# Shaping an antibody against an ArsR-type protein

An arginine stands on one of the target's helices, its positive charge close to a cluster of aromatic rings. What should an antibody place against such a surface? The target is an HTH arsR-type domain-containing protein, and the binder is an antibody Fv. Every structure and binding change here is a computational prediction, not an experimental observation.

Target sequence: MNESALDGVFHALSDPTRRAMLAQLAAGERNIGELAAPFAMSFAAASKHVKVLEGAGLVQRRVEGRSHICRIEPAPLAAADAWLRFYERFWNSRLDVLEGLLRNPP

Starting design: VH: QVQLQESGAEVMKPGASVKISCKATGYTFTDASYEWVKQRPGHGLEWIGEIFPETGVTYYNEKFKGKATFTADTSSNTAYMQLSSLTSEDSAVYYCARRTPDDSYWGQGTTLTVSS VL: DIELTQSPATLSVTPGDSVSLSCRASQSDRGILHWYQQKSHESPRLLIKYAIIRQSGIPSRFSGSGSGTDFTLSINSVETEDFGMYFCQQIGDKTITFGGGTKLEIK

Modelled complex:
């Protein structure tokens, strides 16, 4: 993936329906109809969301006959998590300073 | 032009101390951590530790506690590593690297030779 | 502490070959994983960040994959400028660790 790929991942995650679809796919593969069912949405609307997820690399699709089977791809999500955790290191640095001040107040 | 410039090669005697500098130019100095890495032939890369110049907080590899000491001078945009009680095992190339969420950029390395 | 095991230690190839370099962590801790290239007499250069994201300016023949404990750096159609050392690095909460490296050399 190139550097702009994180932008695609965060864009895909900005929608609550797409986050819920990813939660379904974390529990197992689903076709598009199955992804649509909990939301009372059309197949076309669900397909549009799946295309955004595919474009971000979060979902892979395979065709079996007339069925389009979707599965989650964990690596782009893990990369987004790792990126956010870099700031955790900076926060840990600031928390270590605060902890030192609380133990040895000026 | 952005760069990370380390101090020049050093030849030292056993038991001495040395201070290696790492000057950042073209960067915001306090928006990153600065890590130090040792490389000897046949030993790969060894992480020594890092400093966060904004806070002065340091983290050390246990192997190098008591050997290495990090400081940073925000007025000169320079990170420092002092190595104490030098032995022949300390002969190596020492890199500084600037780390942000988007990059890990390395200096040119400082060759340290400790000889009797 | 987490150990990173890189394999193979040495990989001899002809330019044009496609290769895969392995980095295995002794345990999964959701650490940050980067790949570096070090050519002879040069400093390490960041190739792949966060396991899968190619750094700006790195040719598209380089790619990273994997998560958890098993990570792969792939080079599609090796060029003569690609020979050198490759290191993985894991950045955890308390420790930062490098793998032992893989030497990519001309056959």
């Amino acid at each position: 993936m190139n550097e702009s790929a994180l932008d695609g991942v965060f864009h895909a995650l900005s929608d609550p329906t797409r986050r819920a679809m990813l939660a379904q796919l974390a529990a197992g593969e689903r076709n598009i109809g199955e992804l649509a069912a909990p939301f009372a949405m059309s197949f076309a609307a669900a397909s549009k969301h799946v295309k955004v997820l595919e474009g971000a690399g979060l979902v892979q699709r395979r065709v079996e006959g007339r069925s389009h089977i979707c599965r989650i791809e964990p690596a782009p999500l893990a990369a987004a998590d790792a990126w956010l955790r870099f700031y955790e290191r900076f926060w840990n640095s600031r928390l270590d300073v605060l902890e030192g001040l609380l133990r040895n107040p000026p | 032009q952005v760069q990370l410039q380390e101090s020049g090669a050093e030849v030292m005697k056993p038991g001495a101390s040395v201070k290696i500098s790492c000057k950042a130019t073209g960067y915001t100095f306090t928006d990153a951590s600065y890590e130090w890495v040792k490389q000897r032939p046949g030993h790969g890369l060894e992480w020594i530790g890092e400093i966060f110049p904004e806070t002065g907080v340091t983290y050390y590899n246990e192997k190098f506690k008591g050997k290495a000491t990090f400081t940073a001078d925000t007025s000169s945009n320079t990170a420092y590593m002092q190595l104490s009680s030098l032995t022949s095992e300390d002969s190596a190339v020492y890199y500084c690297a600037r780390r942000t969420p988007d990059d890990s950029y390395w200096g040119q390395g400082t060759t340290l030779t400790v000889s009797s | 502490d987490i150990e990173l095991t890189q394999s193979p230690a040495t990989l001899s190839v002809t330019p044009g070959d496609s290769v895969s370099l392995s980095c295995r962590a002794s345990q999964s801790d959701r650490g940050i994983l980067h790949w570096y290239q070090q050519k002879s007499h040069e400093s390490p250069r960041l190739l792949i960040k966060y396991a899968i994201i190619r750094q700006s300016g790195i040719p598209s023949r380089f790619s990273g994959s994997g998560s958890g404990t098993d990570f792969t750096l792939s080079i599609n159609s090796v060029e003569t400028e690609d020979f050198g050392m490759y290191f993985c690095q894991q950045i955890g909460d308390k420790t930062i660790t490098f793998g032992g490296g893989t030497k990519l050399e001309i056959k």

Numbering runs sequentially along each chain. Each candidate is made from, and compared with, the working design, the best so far.

## Candidate 1

Does heavy-chain D102S with light-chain I32R/I52L weaken binding?

Prediction: Yes, greatly, and no reliable pose emerges. Beforehand, light-chain I32 rests on target A82 and F86, light-chain I52 covers M1, A75, P76 and A79, and heavy-chain D102 skims E3 and W83. Arginine may suit the nonpolar patch poorly, but no single substitution can be blamed.

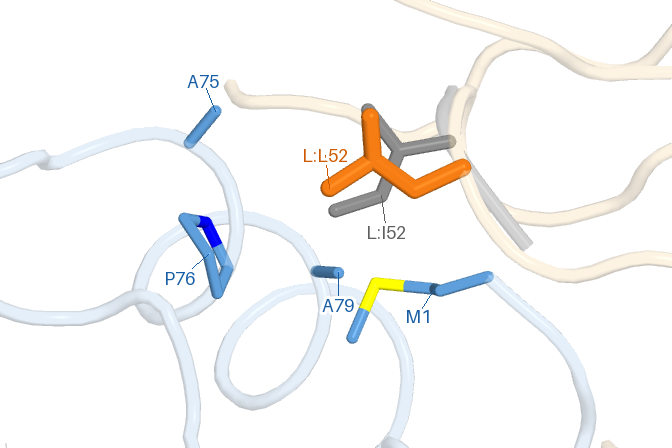
Light-chain I52L near target M1, A75, P76 and A79, with the old side chain gray, the new one orange and the target blue. The close-ups each come from a single predicted structure, whose polar contacts are dashed; the text counts only contacts that most of the models share.

## Candidate 2

What would you expect from light-chain G92M?

Prediction: Stronger binding, probably. This CDR-L3 glycine only brushes target R89, whereas methionine hydrogen-bonds to it through the backbone. Light-chain K94 also gains a salt bridge with target D96. The benefit may come from restraining a flexible loop. G92M enters the working design.

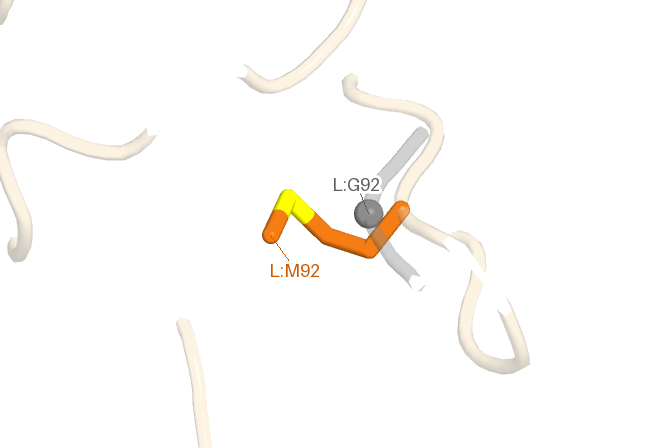
Light-chain G92M, with no target residue near enough to draw.

## Candidate 3

Does heavy-chain S33W reduce binding to the target?

Prediction: Yes, it reduces it. The small CDR-H1 serine grazes target R89 and F90. Tryptophan reaches F86 and S93, but heavy-chain F52 loses its packing on R89 and S93, and light-chain I32 leaves F86. The big ring seems to crowd out useful neighbors.

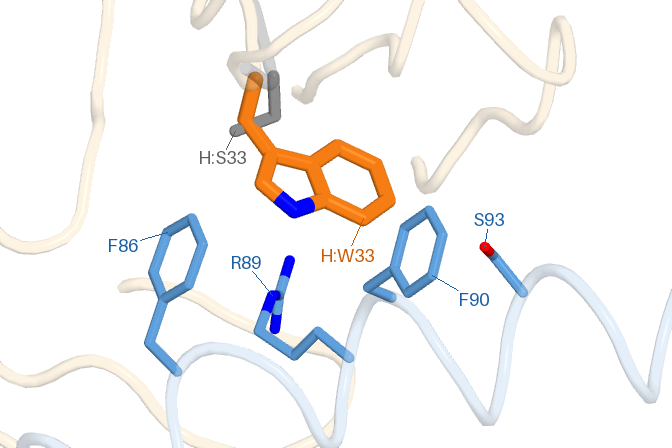
Heavy-chain S33W beside target F86, R89, F90 and S93.

## Candidate 4

Would you expect heavy-chain V57A with light-chain L33F/Q55P to loosen the binder's hold?

Prediction: No, it tightens it. Heavy-chain A57 lies against target S93 as valine did, light-chain position 33 still has no steady contact, and light-chain position 55 still skims E3. Elsewhere, light-chain D93 gains hydrogen bonds to target R89 and N92. The effect may be indirect, and its source is unresolved. All three substitutions carry forward.

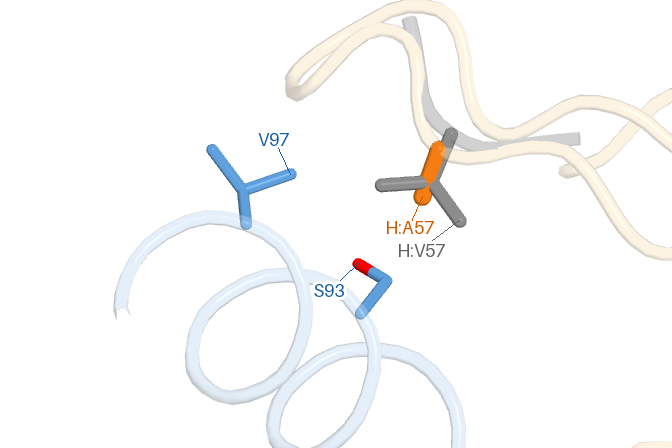
Heavy-chain V57A near target S93 and V97.

## Candidate 5

Does heavy-chain T55D/P101D with light-chain G31N weaken binding?

Prediction: Yes, severely. Heavy-chain D55 gives up threonine's hydrogen bond to target S93 and its packing on S93 and R94. Heavy-chain D101 hydrogen-bonds to W83 and Y87, but puts charge where proline met aromatic rings, a possible cost. Light-chain position 31 stays marginal, and heavy-chain E50 loses its salt bridge to target R89. The causes cannot be separated.

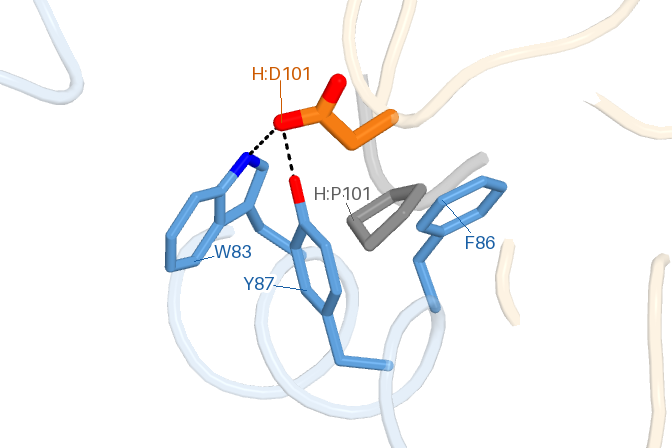
Heavy-chain P101D among target W83, F86 and Y87.

## Candidate 6

What would you expect from heavy-chain A32R with light-chain G31L/I52L?

Prediction: Weaker binding, likely. Heavy-chain position 32 and light-chain position 31 remain peripheral, and light-chain L52 keeps isoleucine's contacts, so local changes explain little. Farther off, heavy-chain T55 loses target S93, and light-chain M92 loses its hydrogen bond to target R89.

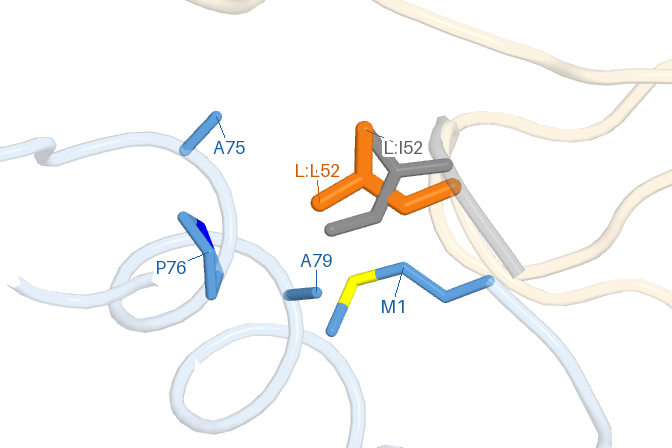
Light-chain I52L against target M1, A75, P76 and A79.

## Candidate 7

Does heavy-chain A57L with light-chain R30N/Y50F reduce binding?

Prediction: Yes, sharply. Light-chain N30 keeps the backbone hydrogen bond to target R85 but lacks arginine's packing there and its salt bridge to D81. Light-chain F50 retains tyrosine's partners and adds F86, while heavy-chain L57 extends to target D96. The lost charge pair may matter, though nothing isolates it.

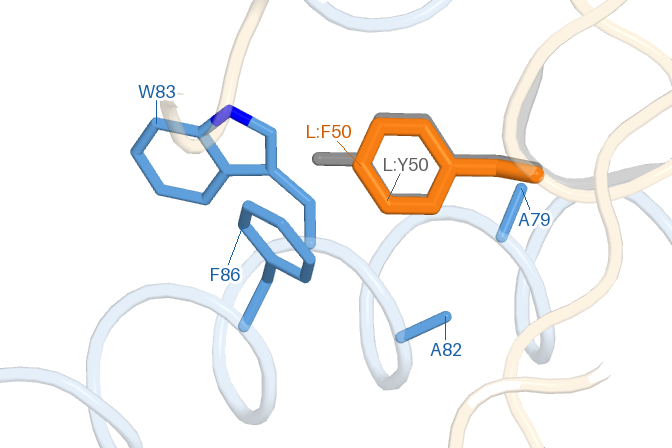
Light-chain Y50F facing target A79, A82, W83 and F86.

## Candidate 8

Would you expect heavy-chain F52E to loosen the binder's hold?

Prediction: Yes, it loosens considerably. This CDR-H2 phenylalanine lies across target R89, F90 and S93. Glutamate keeps F90, hydrogen-bonds to S93 and forms a salt bridge with R94, but heavy-chain T55 and A57 both lose target S93. New polar links apparently cannot replace a broad ring that supports the loop's fit.

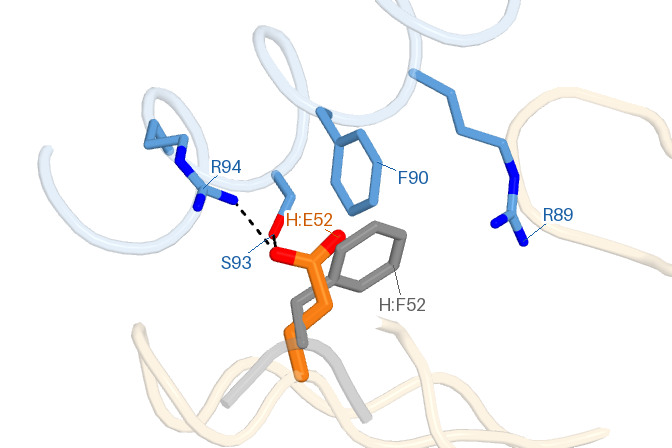
Heavy-chain F52E beside target R89, F90, S93 and R94.

## Candidate 9

Does heavy-chain D31S weaken binding?

Prediction: No, binding looks unaffected. Aspartate and serine alike make only glancing contact with target F90, suggesting that this CDR-H1 charge contributes little. The working design keeps aspartate.

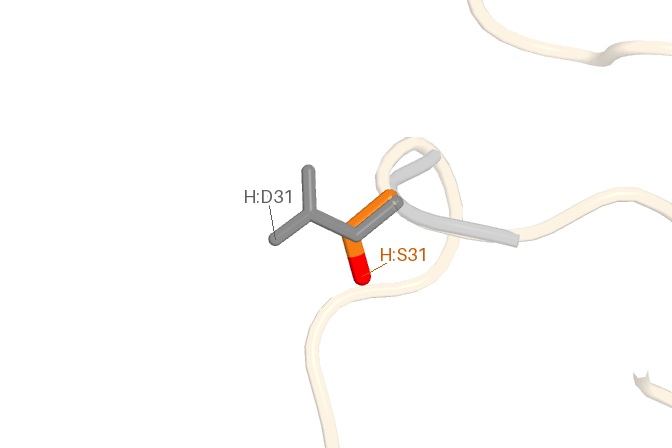
Heavy-chain D31S, with no target residue within drawing range.

## Candidate 10

What would you expect from heavy-chain P101W?

Prediction: Probably weaker binding. Tryptophan meets target W83, F86 and Y87 just as proline does, while heavy-chain T55 loses packing on target S93. The extra bulk finds no new partner, and proline's compact, rigid ring may shape CDR-H3 better.

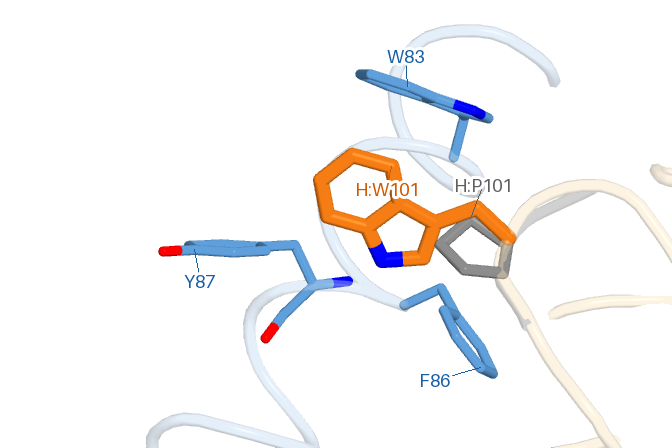
Heavy-chain P101W against target W83, F86 and Y87.

## Candidate 11

Does heavy-chain Y59M reduce binding?

Prediction: Yes, binding falls. The CDR-H2 tyrosine hydrogen-bonds to target D96, whereas methionine has no hydroxyl and merely brushes R89. Light-chain D93 also loses its hydrogen bond to target N92, and light-chain I32 leaves F86. This edge seems to need a polar tip.

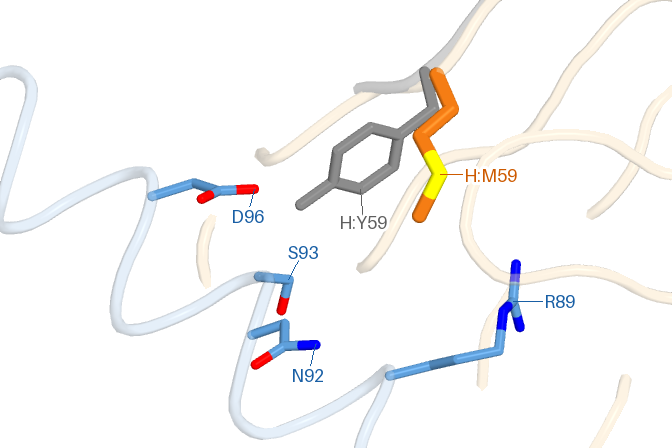
Heavy-chain Y59M near target R89, N92, S93 and D96.

## Candidate 12

Would you expect light-chain D93R to loosen the binder's hold?

Prediction: No, the hold is about the same. Arginine trades aspartate's hydrogen bonds to target R89 and N92 for a salt bridge with D96. Meanwhile, light-chain K94 loses its own bridge to D96, so gains and losses plausibly cancel. The working design retains aspartate.

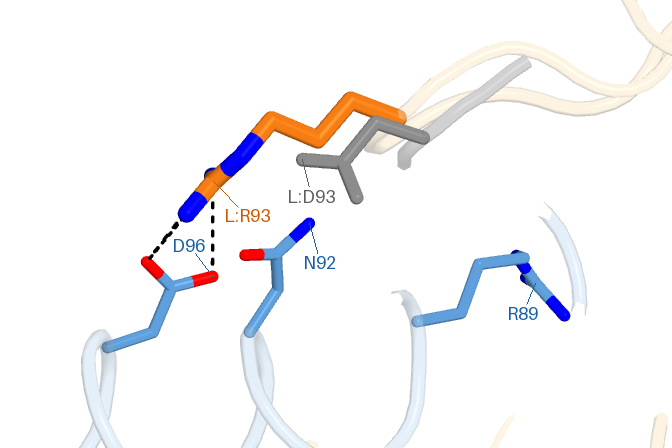
Light-chain D93R near target R89, N92 and D96.

## Candidate 13

Does heavy-chain R99L weaken binding?

Prediction: No, it strengthens it. This CDR-H3 arginine only grazes target F86 and F90, while leucine settles against F86. Target R89 exchanges backbone hydrogen bonds with light-chain M92 and D93 for a hydrogen bond to heavy-chain S33 and a salt bridge to heavy-chain E35. Removing a nearby positive charge probably makes R89 easier to accommodate. R99L joins the working design.

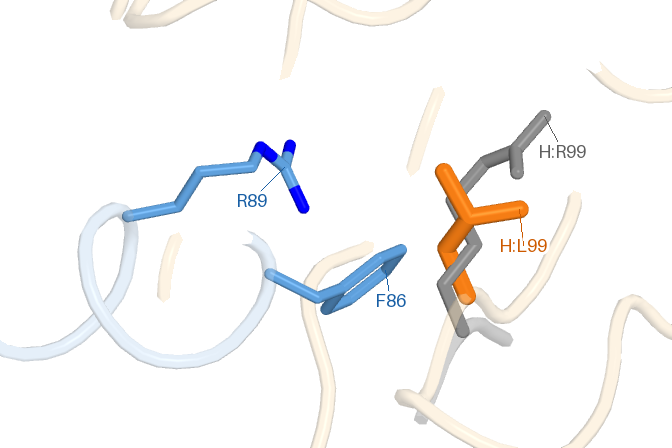
Heavy-chain R99L beside target F86 and R89.

## Candidate 14

What would you expect from light-chain I53K?

Prediction: Much weaker binding, likely. Both side chains touch target L6, but lysine brings charge to a nonpolar contact in CDR-L2. Light-chain I52 loses its backbone hydrogen bond with target M1, and heavy-chain S33 and E35 release target R89, suggesting that the disturbance spreads across the interface.

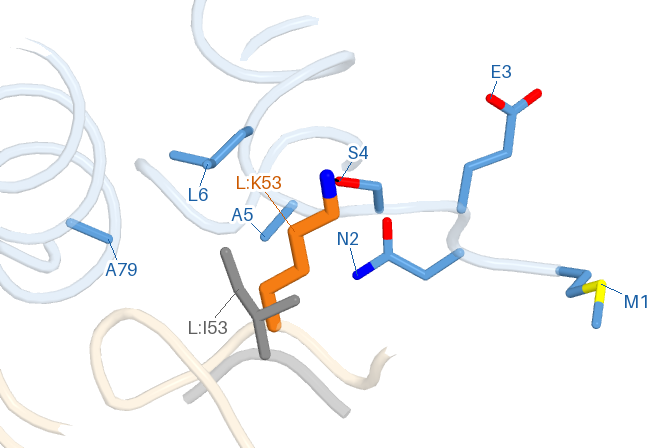
Light-chain I53K near target M1, E3, L6 and A79.

## Candidate 15

Does light-chain Y50R reduce binding?

Prediction: Yes, drastically. Tyrosine covers target A79, A82 and W83, whereas arginine only skims E3, L6 and W83. Heavy-chain L99 also loses target F86, and light-chain I52 loses A75. A flexible, charged side chain seems a poor replacement for a ring on this nonpolar surface.

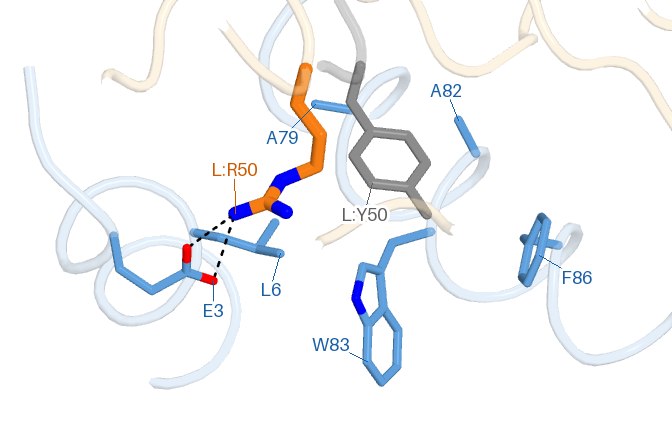
Light-chain Y50R near target E3, L6, A79, A82, W83 and F86.

## What the target wants

The best design is candidate 13, carrying heavy-chain V57A/R99L and light-chain L33F/Q55P/G92M. Its modelled interface is confident, and it is predicted to bind far more strongly than the starting design.

Final design: VH: QVQLQESGAEVMKPGASVKISCKATGYTFTDASYEWVKQRPGHGLEWIGEIFPETGATYYNEKFKGKATFTADTSSNTAYMQLSSLTSEDSAVYYCARLTPDDSYWGQGTTLTVSS VL: DIELTQSPATLSVTPGDSVSLSCRASQSDRGIFHWYQQKSHESPRLLIKYAIIRPSGIPSRFSGSGSGTDFTLSINSVETEDFGMYFCQQIMDKTITFGGGTKLEIK

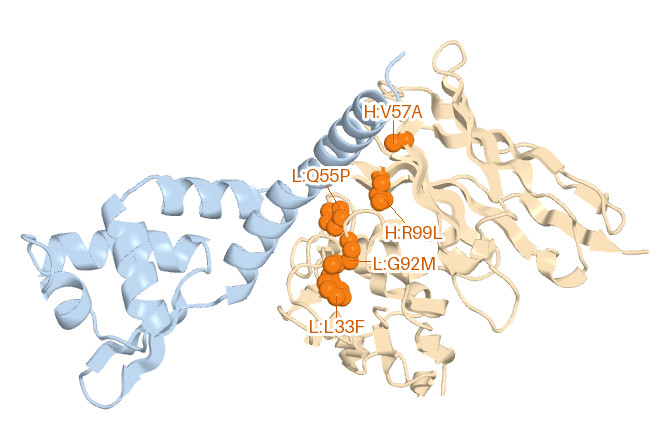
The final complex, with the target pale blue, the binder pale orange and side chains that differ from the start as orange spheres.

The predictions favor nonpolar cover for target L6, A79, A82, W83, F86 and Y87: isoleucine at light-chain 53, an aromatic ring at light-chain 50, leucine at heavy-chain 99 and compact proline at heavy-chain 101. Light-chain I32 and I52 complete that surface, though neither is tested alone.

Around target R89, they favor acidic heavy-chain E35 and E50, small polar S33 and the ring of F52. Toward target S93, R94 and D96, the preferred design offers hydroxyls at heavy-chain 55 and 59, with salt bridges from heavy-chain E54 and light-chain K94. Methionine is favored over glycine at light-chain 92, while heavy-chain 31 and light-chain 93 tolerate the changes tried.

The predictions argue against charge on the nonpolar patches, tryptophan at heavy-chain 33 or 101, and new contacts that come at the expense of neighboring ones.